The target is a bacterial protein containing a Tox-URI2 domain, and the sequence used here may represent just one domain of it.

Target sequence: MKPHGNSHDNMDEHHLYEILDKQENDIFKYGVSGDPLKEDGTSPRAEKQIRFLNKAVGWLRYFGEVLLTGIKGRKTAEDIENQYIEEYRKKHGRKPRGNS

Its site combines a helix, the adjoining strands and several loops. A minibinder of 94 residues meets this surface with two helices of its own.

Starting binder: NPLKKITYKDNRAIIKEVLSKVEEKLSQKDFVKVAFLIGEFMRAVSGKELTKKEVIKEFEKLLKDVEKDLGEKAKLVKKDLEEFLKKLLKENAQ

The target's helix presents Thr76, Asp79, Ile80, Gln83, Tyr84 and Glu87, mostly to the binder's second helix. The binder's first helix lies along the strand at target Val66 and Leu67 and reaches loop residues such as Glu13, Gly70 and Lys72. All structures and binding changes described here are computed predictions, not experimental observations. Each candidate carries one new mutation and is compared with the parent sequence, meaning the best design up to that point.

What does p.Val18Ala do in the binder's first helix? It is predicted to leave binding about the same. Neither valine nor the smaller alanine keeps a steady contact with the target, so trimming this side chain takes nothing from the interface. The starting design remains the parent sequence.

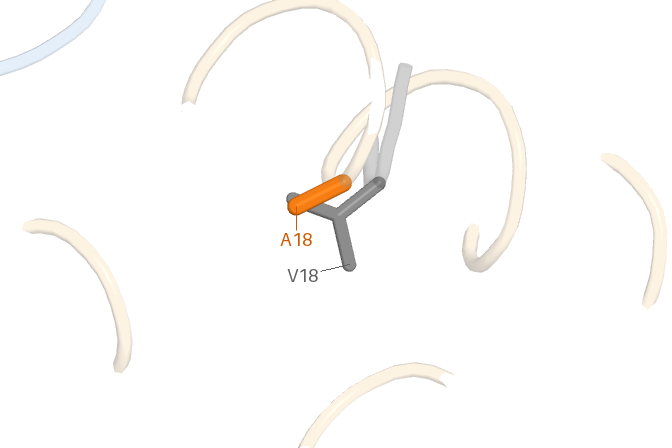
The p.Val18Ala mutation, with the old side chain gray and the new one orange; target residues, blue in these close-ups, are too distant to appear here. In every panel, a dashed line is a polar contact in that particular model; a bond that most other predictions lack is treated as absent in the text.

How does p.Lys9Ala fare, earlier in the same helix? This candidate is predicted to improve binding. Lysine hydrogen-bonded to the backbone of target Glu39 and rested against Asp40, whereas alanine has no steady partner. Elsewhere, binder Arg12 now meets target Thr69 and binder Glu23 meets Lys72, while binder Tyr8 leaves Val66 and the backbone hydrogen bonds from binder Phe36 and Glu40 to Tyr84 disappear. The binder may settle more favorably without the lysine, though this mixed exchange does not establish a cause. Ala9 is carried forward in the new parent sequence.

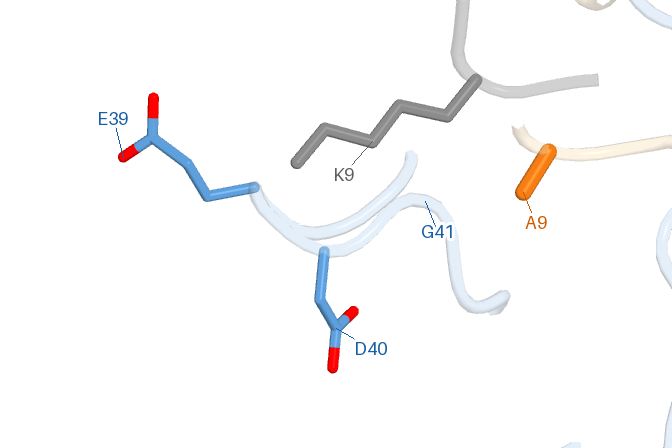
The p.Lys9Ala mutation beside target Glu39, Asp40 and Gly41.

What follows from p.Arg43Asn in the second helix? Predicted binding hardly moves. Arginine formed a salt bridge with target Glu18, and the shorter, neutral asparagine makes no lasting contact. The ion pair apparently contributes little on balance, as can happen when charged groups must give up water to pair. The mutation is not kept.

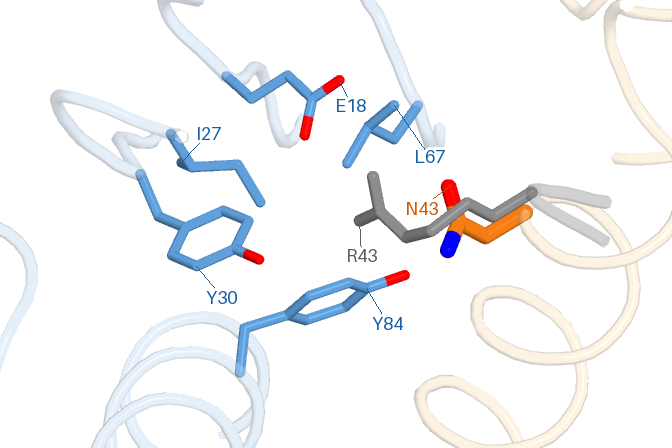
The p.Arg43Asn mutation with target Glu18, Ile27, Tyr30, Leu67 and Tyr84.

And p.Val32Met, also in the second helix? It is predicted to impair binding severely. Both side chains lie against target Asp79 and Ile80, so the immediate partners do not explain the loss. Farther away, binder Tyr8 shifts from target Glu65 to Val66, and the Thr69 and Lys72 contacts gained with Ala9 vanish. Perhaps the longer methionine fits poorly between the helices and displaces the binder. Val32 stays.

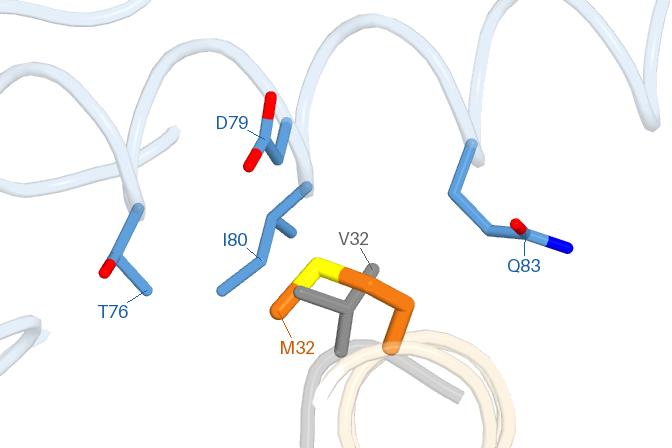
The p.Val32Met mutation against target Thr76, Asp79, Ile80 and Gln83.

One turn along, what comes of p.Phe36Ile? The prediction is that it greatly impairs binding. Phenylalanine spanned target Gln83, Tyr84 and Glu87. Isoleucine keeps the first two and adds a backbone hydrogen bond to Tyr84, but no longer reaches Glu87. Binder Glu23 also loses target Lys72, while binder Tyr8 gains Val66. Both residues at position 36 are hydrophobic, which suggests that the breadth and flat shape of the ring matter. The parent sequence retains Phe36.

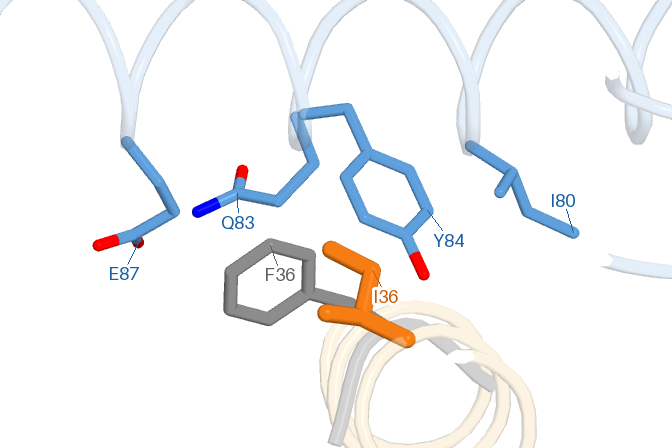
The p.Phe36Ile mutation among target Ile80, Gln83, Tyr84 and Glu87.

Back in the first helix, what is the effect of p.Leu19Phe? This mutation is predicted to impair binding. Leucine touched target Leu68, phenylalanine touches both Leu68 and Ile71, and binder Arg12 picks up Gly41. Those additions do not account for a loss. A rigid ring may be harder to accommodate here than leucine, so touching more of the target need not mean fitting it better. Leu19 is retained.

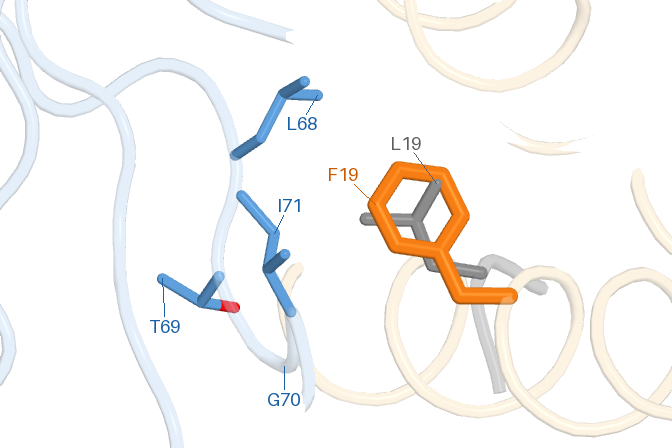
The p.Leu19Phe mutation next to target Leu68, Thr69, Gly70 and Ile71.

Where does p.Lys16Met, in that same helix, leave the design? It too is predicted to impair binding. Methionine preserves the contact with target Gly70 but cannot reproduce lysine's salt bridge to Glu13. A nonpolar tip may be poorly suited to this spot beside a charged loop residue, although this candidate cannot separate the loss of charge from the loss of polarity. Lysine stays in place.

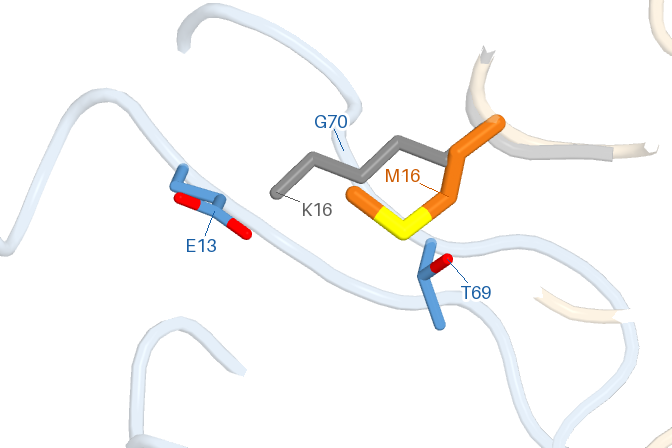
The p.Lys16Met mutation near target Glu13, Thr69 and Gly70.

What happens with p.Tyr8Pro, toward the beginning of the first helix? The change is predicted to improve binding. Tyrosine lay on target Glu65 and Leu67, while proline nestles against Val66, Leu67 and Thr69, with a backbone hydrogen bond to Thr69. Binder Arg12 gains a salt bridge to target Glu13, binder Lys16 packs against that same glutamate, and binder Leu19 moves from Leu68 to Ile71. Binder Glu23 loses its contact with Lys72.

Proline disrupts the middle of a helix but is often tolerated near its start, and its compact ring plausibly lets this end sit closer to the target. This candidate, carrying Pro8 and Ala9, becomes the parent sequence.

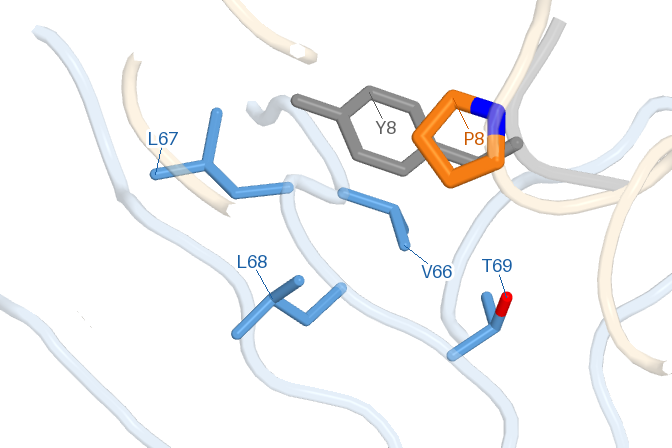
The p.Tyr8Pro mutation with target Val66, Leu67, Leu68 and Thr69, the old binder superimposed on the new pose.

What about p.Arg43Lys in the second helix? Binding is predicted to be essentially unchanged. Lysine keeps both the salt bridge to target Glu18 and the packing on Leu67, although binder Glu40 loses a hydrogen bond to Tyr84. Together with the earlier asparagine, this suggests a tolerant position. Arg43 remains.

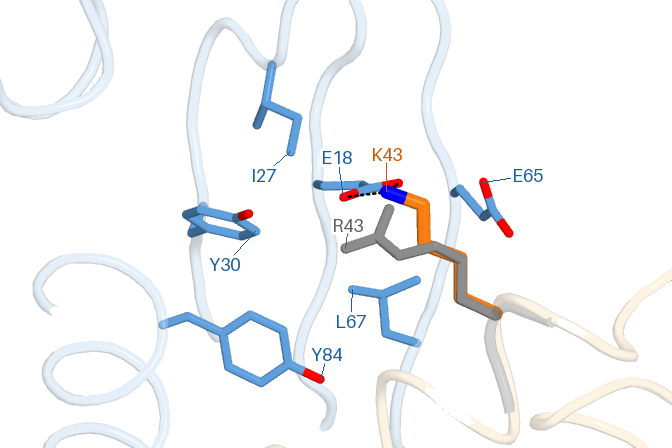
The p.Arg43Lys mutation with target Glu18, Ile27, Tyr30, Glu65, Leu67 and Tyr84.

How does the first helix take p.Glu23Asp? No real difference in binding is predicted. Glutamate hydrogen-bonded to target Thr76, and aspartate, one carbon shorter, has no steady contact. Water may replace that bond at little cost. The parent sequence is unchanged.

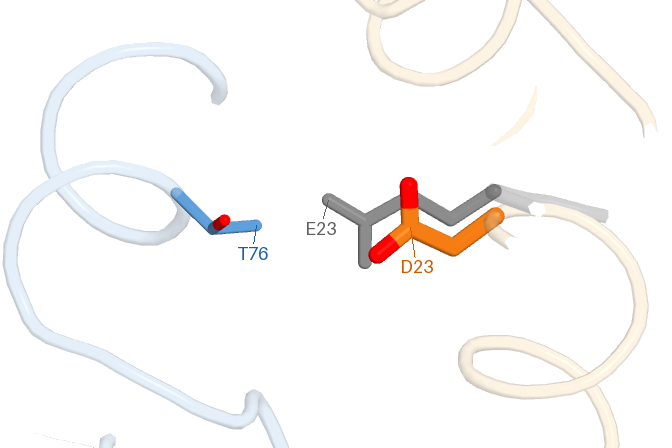
The p.Glu23Asp mutation near target Thr76.

What does p.Arg12Lys bring to this helix? Predicted binding stays level with that of the parent sequence. Like arginine, lysine forms a salt bridge with target Glu13 and lies along Thr69. It packs against Gly70 in place of Glu13. Either long, positive side chain seems able to do the job, and arginine is kept.

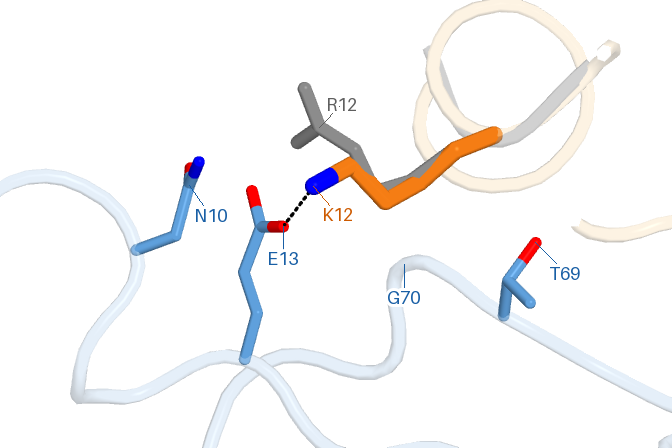
The p.Arg12Lys mutation with target Asn10, Glu13, Thr69 and Gly70.

A turn farther on, how does p.Ile15Phe compare? It is predicted to have little effect on binding. Isoleucine only grazed target Leu68 and Thr69, whereas phenylalanine packs on Leu68, as binder Ile38 now does too. However, binder Arg12 loses Thr69, and binder Lys16 loses both its packing and its salt bridge with Glu13. The gains and losses may cancel, and the mutation is set aside.

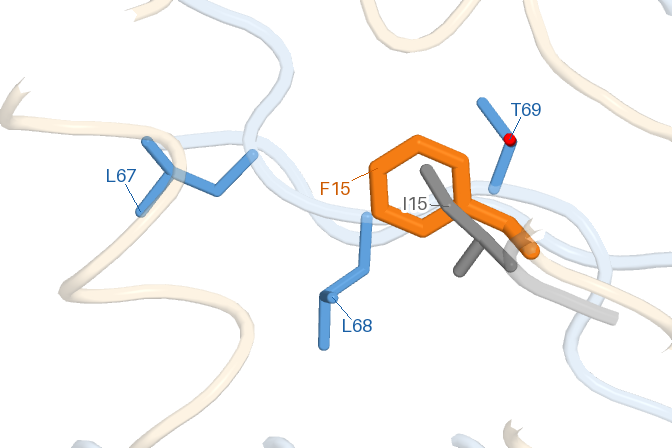
The p.Ile15Phe mutation beside target Leu67, Leu68 and Thr69.

Next door, what is the result of p.Lys16Gln? The candidate is predicted to bind about as well as the parent sequence. Glutamine keeps lysine's contacts with target Gly70 and Lys72 but gives up Glu13, including the salt bridge. Methionine also lacked that bridge and fared worse, so polarity may matter more here than charge. The comparison is imperfect, because methionine was tried before binder Arg12 also paired with Glu13. Lys16 is retained.

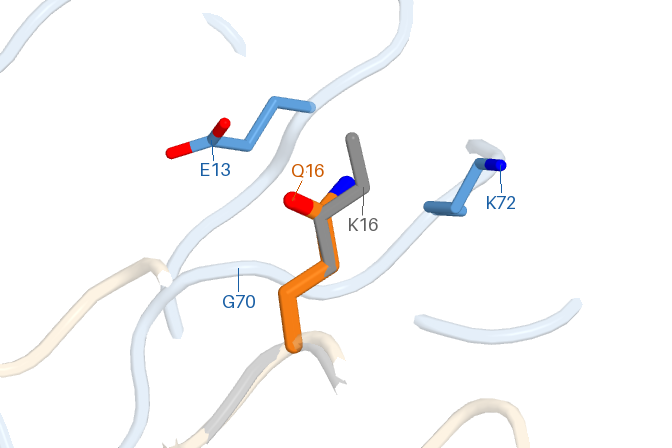
The p.Lys16Gln mutation with target Glu13, Gly70 and Lys72.

What, then, of p.Arg12Gln? Again the prediction is for similar binding. Glutamine stays against target Thr69 but loses Glu13. Binder Ser20 gains a hydrogen bond to Lys72, while those from binder Pro8 to Thr69 and binder Glu23 to Thr76 disappear. A positive charge thus seems optional at position 12, at least with Lys16 present. The mutation is not adopted.

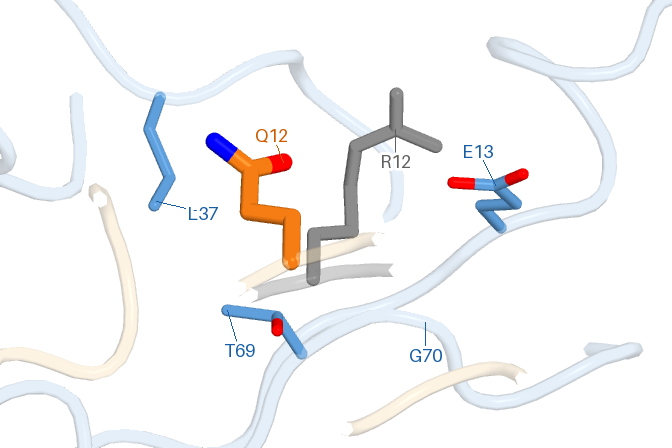
The p.Arg12Gln mutation with target Glu13, Leu37, Thr69 and Gly70.

In the second helix, what does p.Ile38Thr do? It is predicted to be neutral for binding. Both isoleucine and the smaller, more polar threonine merely brush target Leu68, so there is little packing to lose. Ile38 stays.

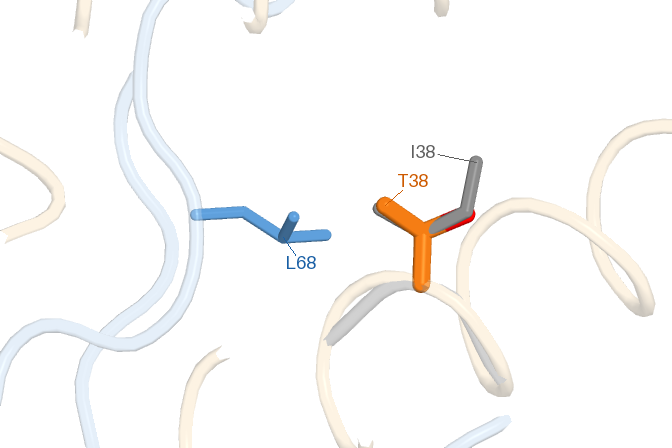
The p.Ile38Thr mutation near target Leu68.

How does p.Ala9Arg fare in the first helix? Predicted binding is much as before. Alanine, in the current parent sequence, touches target Gly41. Arginine keeps that contact, extends to Leu37 and Glu39, and hydrogen-bonds to the backbone of Lys38. The cost of ordering a flexible side chain may offset these additions. With Pro8 present, a long, positive residue is tolerated, so the earlier gain from alanine does not amount to a rule that this position must be small. Ala9 remains.

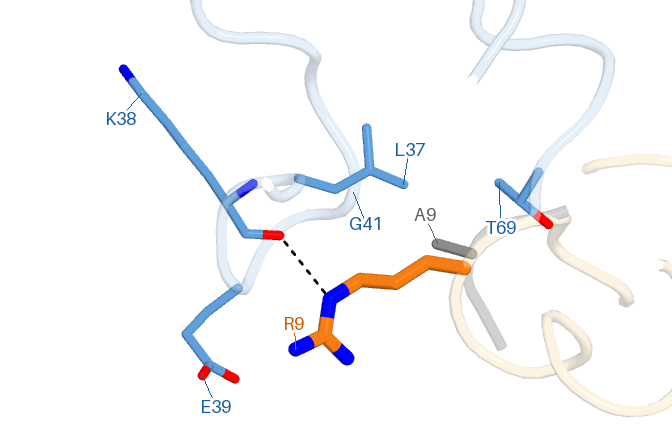
The p.Ala9Arg mutation along target Leu37, Lys38, Glu39, Gly41 and Thr69.

And what does p.Lys33His do in the second helix? No appreciable change in binding is predicted. Lysine scarcely reached target Gln83, while histidine hydrogen-bonds to it. Binder Glu40 gains packing on Tyr84, but binder Glu23 loses its bond to Thr76 and binder Phe31 loses Ile80. The exchange appears roughly even, and the parent sequence stands.

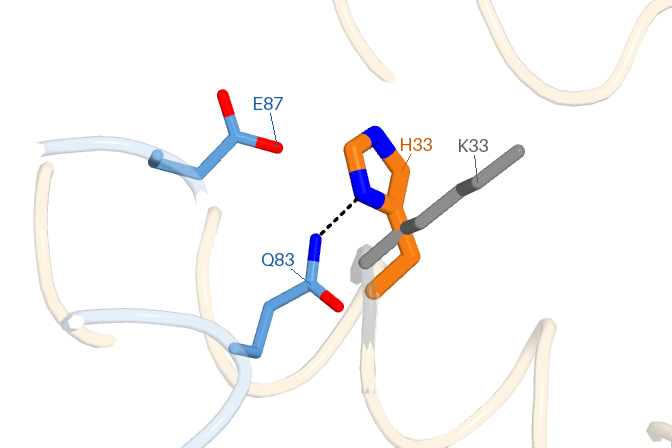
The p.Lys33His mutation with target Gln83 and Glu87.

The best design overall is therefore p.Tyr8Pro + p.Lys9Ala. It is predicted to improve binding over the starting design, and its interface is modelled with confidence.

Final binder: NPLKKITPADNRAIIKEVLSKVEEKLSQKDFVKVAFLIGEFMRAVSGKELTKKEVIKEFEKLLKDVEKDLGEKAKLVKKDLEEFLKKLLKENAQ

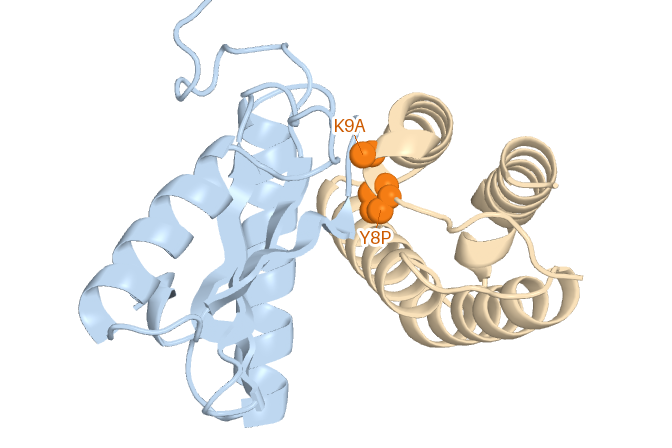
The whole final complex, with the target pale blue, the binder pale orange and the side chains changed from the start, Pro8 and Ala9, as orange spheres.

The predictions favor, above all, a close fit to the target's helix: compact valine at binder position 32 against Asp79, Ile80 and Gln83, and a broad aromatic ring at 36 across Gln83, Tyr84 and Glu87. Binder Phe31 and Ala35 add packing on Ile80, and binder Gln28 and Glu40 hydrogen-bond to Asp79 and Tyr84, though none of these four was varied. In the binder's first helix, the predictions favor proline at 8 against target Val66, Leu67 and Thr69, alanine or equally arginine at 9, leucine at 19 near Ile71, and a long polar side chain at 16 beside Gly70 and Lys72.

Binder positions 12, 15, 18, 23, 33, 38 and 43 tolerate the substitutions tried, and the salt bridges to target Glu13 and Glu18 each appear dispensable when removed singly from this design or, for Glu18, its predecessor. What the predictions advise against is methionine at 32 and isoleucine at 36 most strongly, followed by phenylalanine at 19 and methionine at 16.